A lysine sits midway along a helical stretch of our target, with an aspartate about one turn before it and a methionine about one turn after. The target is a pentapeptide MXKDX repeat protein from the Sinorhizobium/Ensifer group, or possibly one domain of it, and the binder is a nanobody. Every structure and binding outcome here is a prediction, with no measured affinity behind it.

Here is the target: MLKTMLTAAALFVAATPPAFALSDIVCDQSNMSKLEKDVKSIKDEMKKDYANKELAMAKDALASNDSDKCKTHMSNAMKGNDPM

And here is the starting nanobody: QVQLQESGGGLVQPGGSLRLSCAASGSSISINEMGWYRQAPGKQREPVAISKSDGRTLYAEPVKGRFTISRDNAQNKVYLQMNSLKPEDTAVYYCWLFDPSDPTLSWGQGTQVTVSS

Folding the sequences together gives this model.
Amino acid sequence: MLKTMLTAAALFVAATPPAFALSDIVCDQSNMSKLEKDVKSIKDEMKKDYANKELAMAKDALASNDSDKCKTHMSNAMKGNDPM
Amino acid sequence: QVQLQESGGGLVQPGGSLRLSCAASGSSISINEMGWYRQAPGKQREPVAISKSDGRTLYAEPVKGRFTISRDNAQNKVYLQMNSLKPEDTAVYYCWLFDPSDPTLSWGQGTQVTVSS
């Protein structure tokens, strides 16, 4: 007896939303790697430079098991040019 | 640890010039990234200029061609030369230092620049 999966063809797939809309940031290596790729793709050099600093501080917080600091720096890296 | 002290702010007429200084103590500026941010009343903080540790400089679009960031490693200072000043340059200017090895971002107390029209 063949198990038929109903297609969700009627369900459309939309592009994922921008990463910076996160109250639910997850501080872990997988999400850090994804954020690093996003930061590398920033075209404005001033914004990219800021995001790289916040990314570095987020990585350090992950290594120190400081989840709140890590999430804060990840959020700042997603927003771009706000150092505070 | 790291302490930053800005100076050189003040009142200036449109078209005038000012030179801001930022003296660092507690760390050598030669291996750190340094720069300037500004905040006008009621506005978000915005970047102004960056001096990267590899010698590159970056400028925000509104200040390109008018502002120049530079370093004096012997005095452990960074400078912001501001020429052709406009009323829209009125803000508190903050020096910052980023130590990539730590990593930490340190800020000065700020210096007021007022360009009166």

Numbering runs sequentially along each chain, with no antibody scheme. That lysine is the target's K53, between D49 and M57. At the start, the binder's E33 forms a salt bridge with it, while W96 and F98 lie against it. The binder's I50 covers target M46 and D49, and P103 and L105 meet target M57. A script picks the swaps, and we compare each mutant with the current lead, initially this starting design.

We try E33F with F98Y, and predicted binding drops steeply. An aromatic ring in CDR1 cannot replace the salt bridge to target K53, and tyrosine adds a hydroxyl to the CDR3 ring that lay against K53 and M57. No reliable pose emerges, so these are only plausible causes.

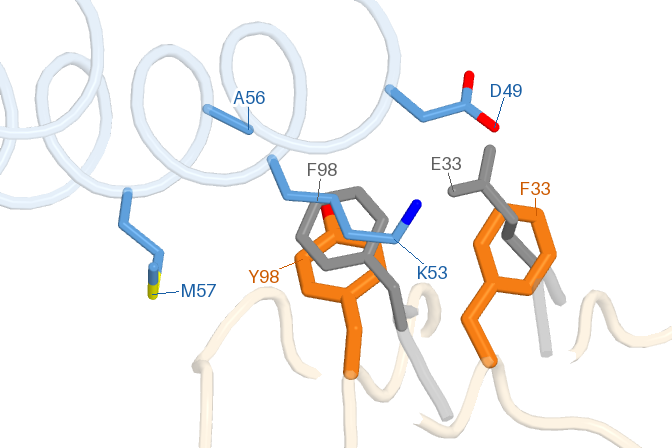
E33F and F98Y near target D49, K53, A56 and M57, with old side chains gray, new ones orange and target residues blue. Only one of the repeated predictions is pictured each time, with dashes for its possible hydrogen bonds; a bond that most other predictions lack is treated as absent in the text.

For E33A with F98Y, the computed call is far worse, again without a trustworthy pose. Alanine is small, so bulk at 33 cannot explain both results. Both mutants lose the acid and gain the hydroxyl, and we cannot separate those effects.

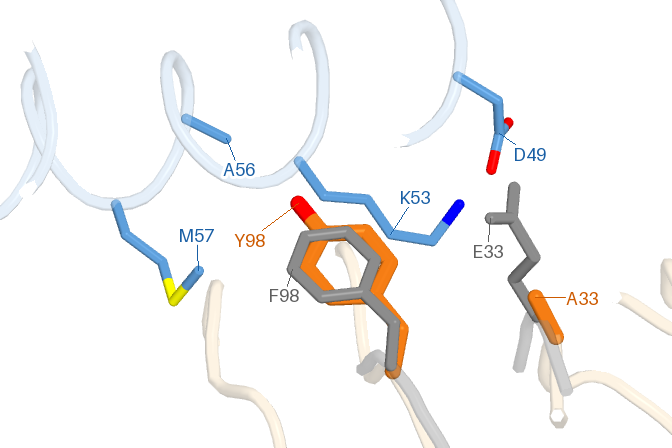
E33A and F98Y with target D49, K53, A56 and M57.

Y59M with T104K seems, in the model, not to matter for binding. Before and after, binder position 59 only grazes target M46 and position 104 only grazes M57, so there is probably little to gain or lose.

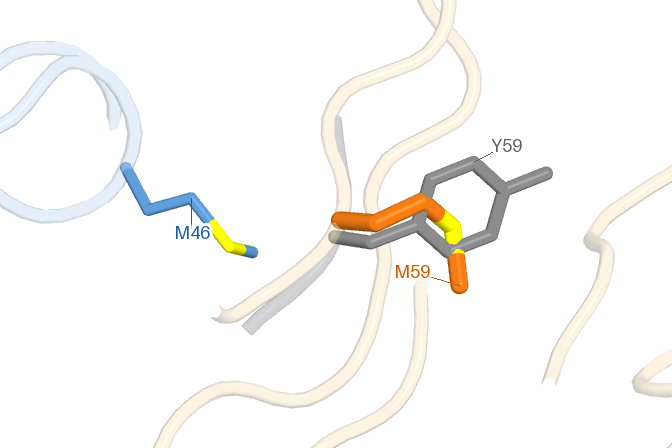
Y59M beside target M46.

I50L with T104F leaves the predicted hold much looser. Leucine, branched differently from isoleucine, keeps contact with target D49 but loses M46, while F104 remains marginal. Like charges also draw together: binder K52 with target K53, and binder D102 with target D60. Lost packing and repulsion may both contribute.

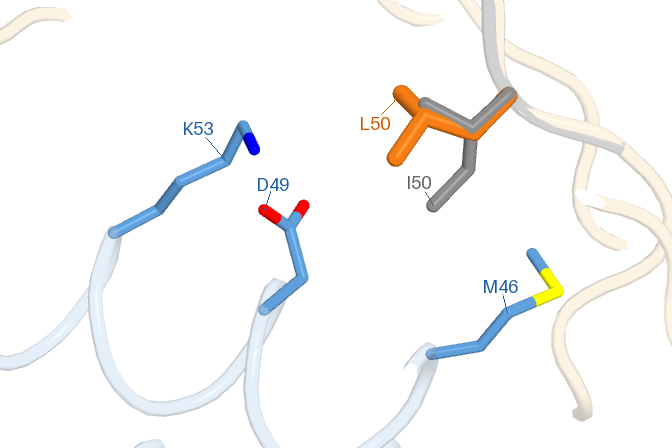
I50L with target M46, D49 and K53, the old binder overlaid on the new pose.

With L58R and P103S, modelled binding falls sharply, and no dependable pose remains. The leucine rested against target E45, and the proline against A56, M57 and D60. Arginine might seem a natural partner for E45, but the pair replaces nonpolar surfaces with polar ones and probably loosens CDR3.

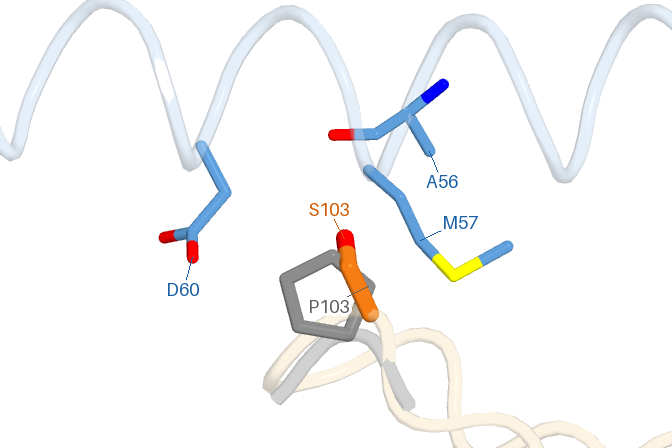
P103S with target A56, M57 and D60, the mutant overlaid on the earlier pose.

The prediction for P103I with L105I is worse. Both isoleucines keep their predecessors' partners around target M57, but the pose shifts. The binder's F98 leaves M57, and its framework residues Y37 and R45 lose target P83 and M84. Shape apparently matters here, beyond being hydrophobic.

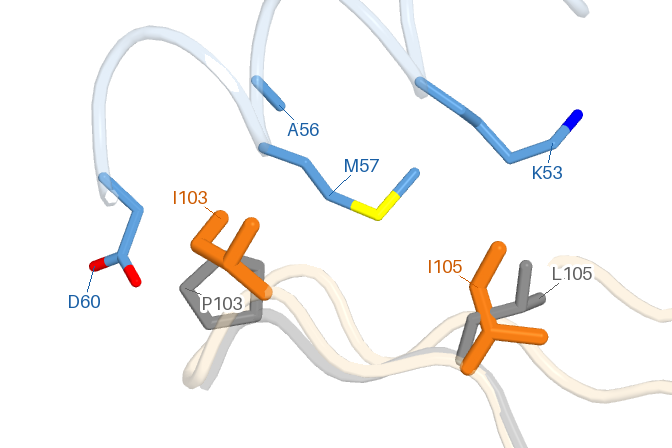
P103I and L105I with target K53, A56, M57 and D60, the old binder overlaid on the new pose.

E33N with L105M is expected to hurt binding. Methionine reaches target K53 as well as M57, but neutral asparagine gives up the salt bridge and finds no lasting partner. The binder's Y37 and W107 also lose target P83. The missing charge is a reasonable suspect.

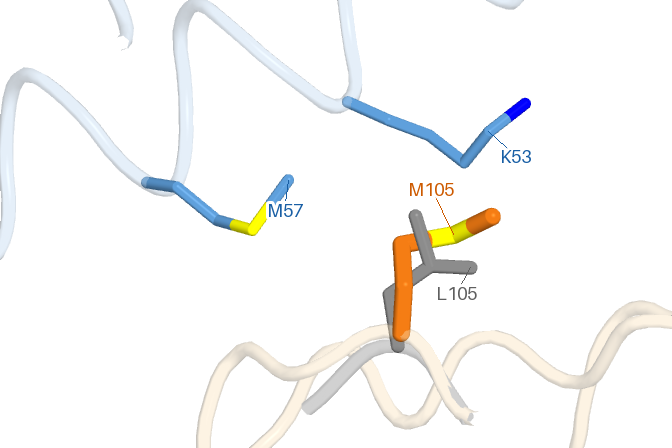
L105M with target K53 and M57, the old binder overlaid on the new pose.

L58I with W96Q leaves the computed hold tighter. In CDR2, isoleucine keeps target E45 and adds M46. Glutamine replaces tryptophan's packing against target K53 with a hydrogen bond, and binder Y37 makes another to that lysine. These gains seem to outweigh binder I50 losing D49 and W107 losing P83. This becomes the current lead.

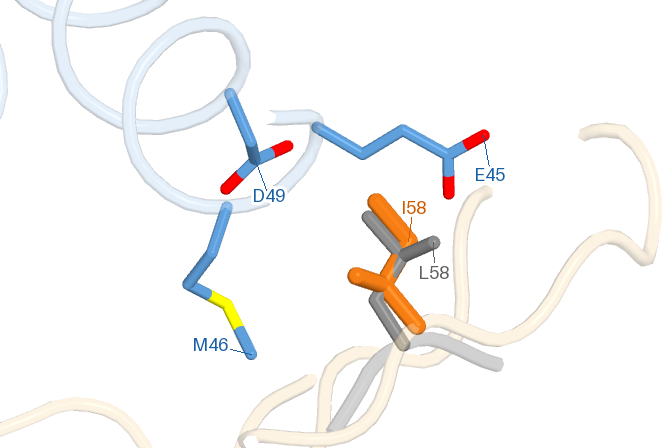
L58I with target E45, M46 and D49.

We try F98W with T104P, and predicted binding plunges. The larger ring touches target N52 as well as K53, but binder E33 stops packing against K53, and P104 loses threonine's faint contact with M57. Tryptophan may crowd the lysine, or proline may distort the loop.

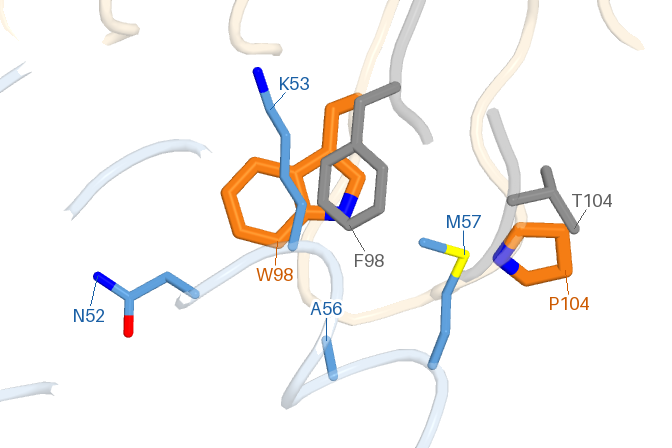
F98W and T104P with target N52, K53, A56 and M57.

E33S with F98V gets a computed verdict of far worse, with no credible pose. Both side chains shrink, removing the acid that paired with target K53 and the ring that lay against it. That presumably leaves the lysine poorly held.

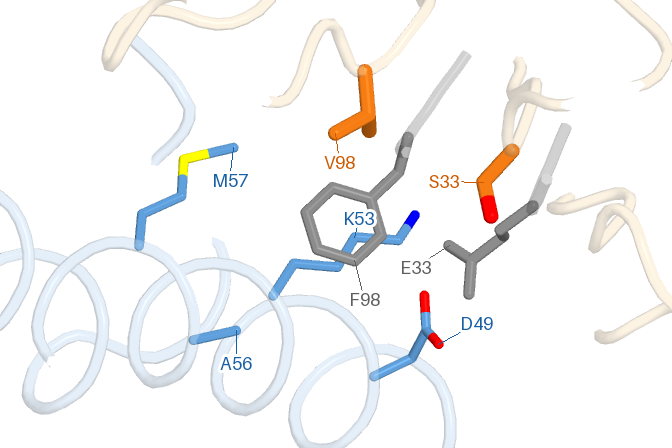
E33S and F98V with target D49, K53, A56 and M57.

E33D with L105M seems to help binding in the model. Aspartate keeps the salt bridge to target K53, though it is still near the like-charged D49. Where leucine touched only target M57, flexible methionine spans Y50, K53 and M57. Binder Y37 gains target Y50 and I58 gains D49, although both hydrogen bonds to K53 disappear. L105M fared differently alongside E33N, which suggests the acid matters, though the background has also changed. We carry both swaps forward.

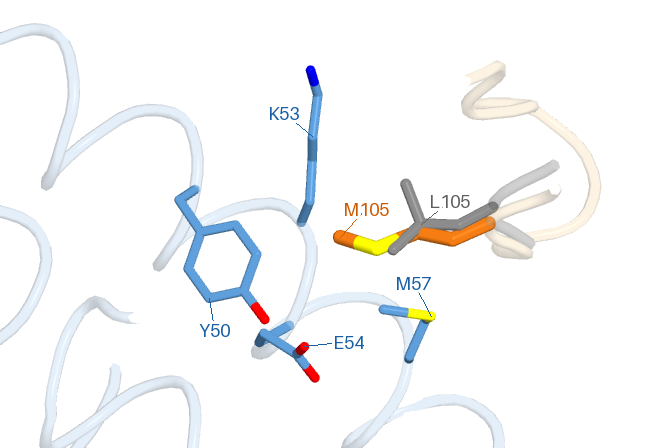
L105M with target Y50, K53, E54 and M57.

F98R with T104D leaves the predicted grip far looser, and the pose uncertain. Arginine puts a positive charge where a ring lay against target K53, inviting repulsion. Aspartate adds a charge at the fringe of M57, and its share of the loss is unknown.

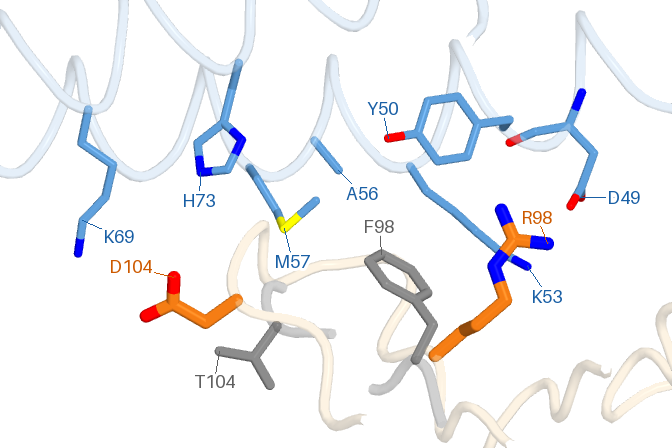
F98R and T104D with target D49, Y50, K53, A56, M57, K69 and H73, the mutant overlaid on the earlier pose.

With I58V and Y59N, modelled binding drops. Valine, one carbon smaller, keeps target E45 and M46 but loses D49, while position 59 still just brushes M46. Binder I50 picks up D49 and M105 picks up E54, apparently without compensating.

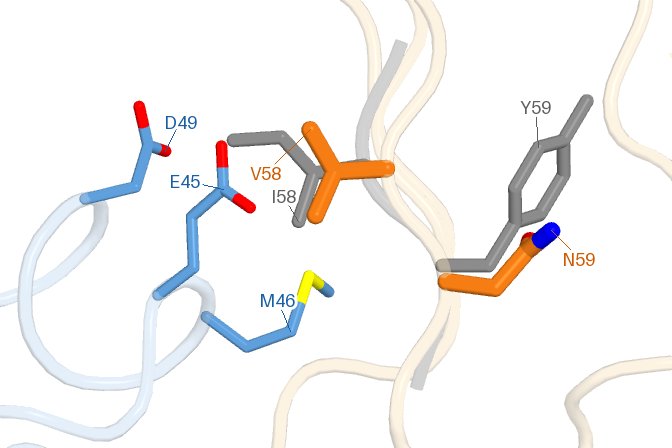
I58V and Y59N with target E45, M46 and D49.

For D33M with I50F, the computed call is far worse, and no convincing pose is found. Methionine cannot form the salt bridge to target K53, and phenylalanine may be too bulky where isoleucine rested on M46.

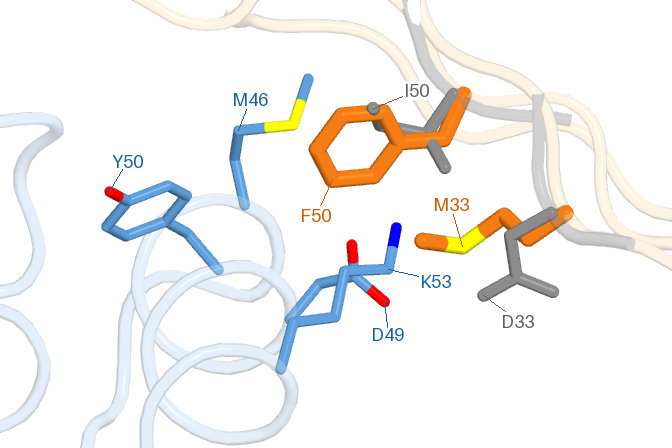
D33M and I50F with target M46, D49, Y50 and K53, the mutant overlaid on the earlier pose.

Q96N with D102K is expected to help binding. Glutamine was by now hardly touching target K53, and asparagine has no persistent contact. At 102, an aspartate near target D60 becomes a lysine that only skims it. No salt bridge forms, so relief of repulsion is a plausible explanation, though neither swap is tested alone. This is now the current lead.

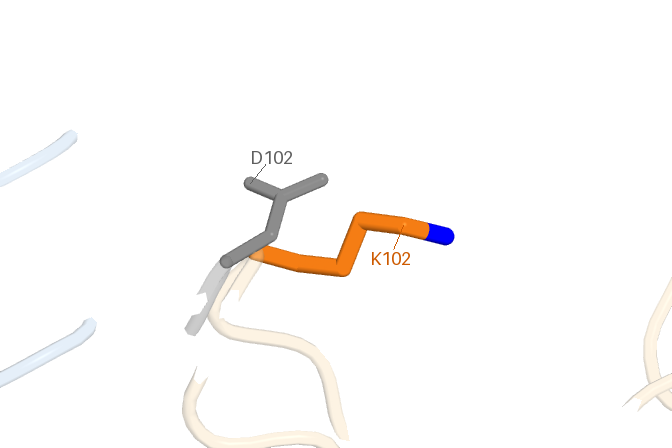
D102K, with no target residue close enough to draw.

S28L with S53V leaves the predicted hold about as it was. These binder positions, in CDR1 and CDR2, have no stable target contact before or after, so the added hydrophobic surface presumably goes unused. The current lead stays.

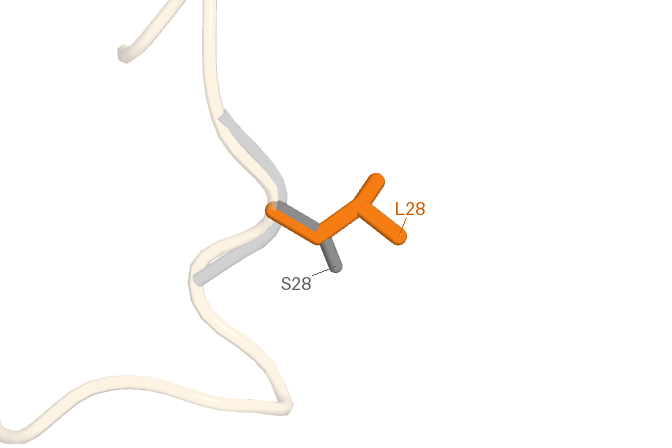
S28L, the old binder overlaid on the new pose, with no target residue close enough to draw.

We try I58E with M105N, and computed binding falls a long way. Glutamate trades packing against target E45, M46 and D49 for a like charge beside E45, and binder R56 loses its salt bridge to that residue. Asparagine keeps only M57, letting go of Y50 and K53. Both hydrophobic patches are thinned at once.

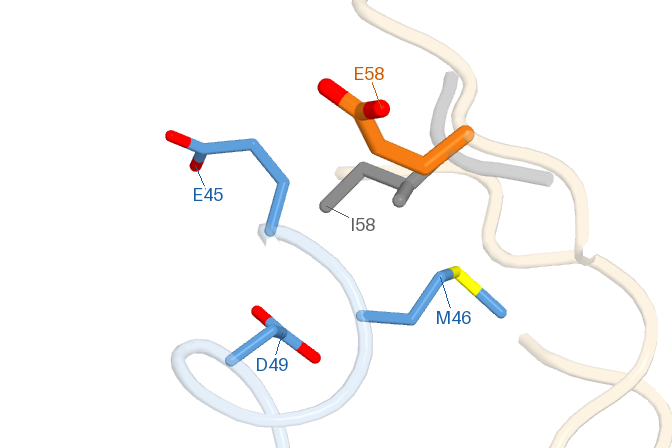
I58E with target E45, M46 and D49.

N96W with K102P is called worse by the model. Tryptophan returns to target K53, but binder M105 loses that contact, perhaps because they compete for room. Proline still grazes target D60, without lysine's complementary charge.

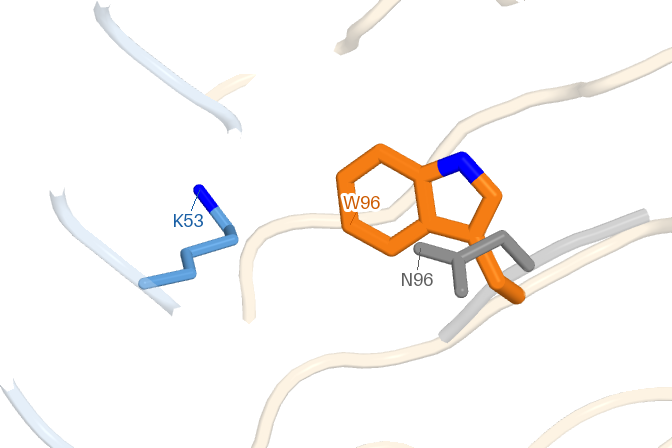
N96W beside target K53.

I50R with K102N appears to hurt modelled binding. Arginine keeps target M46 and gains a salt bridge to D49, but also brings positive charge near K53. Asparagine loses the light touch on D60. The new bridge seems insufficient to pay for these changes.

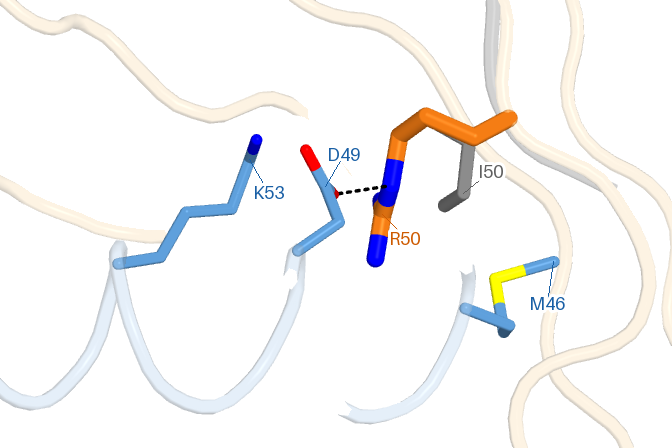
I50R with target M46, D49 and K53.

The best design overall carries E33D, L58I, W96N, D102K and L105M. It is predicted to bind far better than the start, with a confidently modelled interface.

Its sequence is: QVQLQESGGGLVQPGGSLRLSCAASGSSISINDMGWYRQAPGKQREPVAISKSDGRTIYAEPVKGRFTISRDNAQNKVYLQMNSLKPEDTAVYYCNLFDPSKPTMSWGQGTQVTVSS

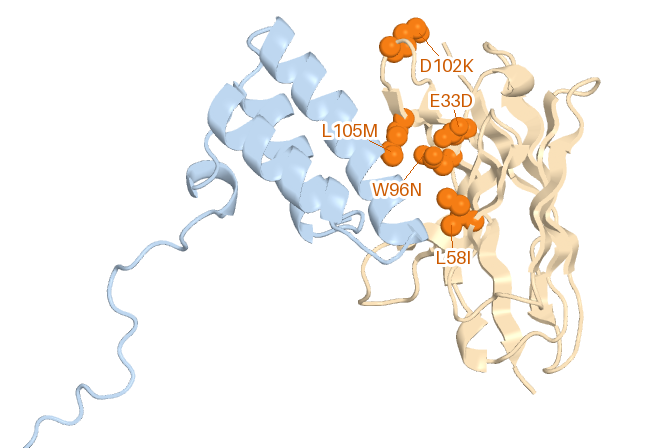
The final complex, target pale blue and binder pale orange, with side chains that differ from the start as orange spheres.

So what does this target want? Because the swaps came in pairs, our answer is an inference. Around target K53, the predictions favor an acid at binder position 33, phenylalanine at 98, and a modest polar residue at 96. They favor methionine at 105 across target Y50, K53 and M57, proline at 103 against A56, M57 and D60, and lysine over aspartate at 102, near D60.

Around target M46, they favor isoleucine at binder positions 50 and 58, flanked by salt bridges from binder K52 to target D49 and from R56 to E45. The framework completes the modelled interface: Y37 meets target Y50, P47 meets M46, R45 pairs with D82, and Q39 hydrogen-bonds to the backbone of M84.

The predictions argue against removing the acid at 33, replacing the ring at 98, or making the hydrophobic contacts smaller or more polar. They also discourage adding positive charge beside target K53, or negative charge beside E45 and D60.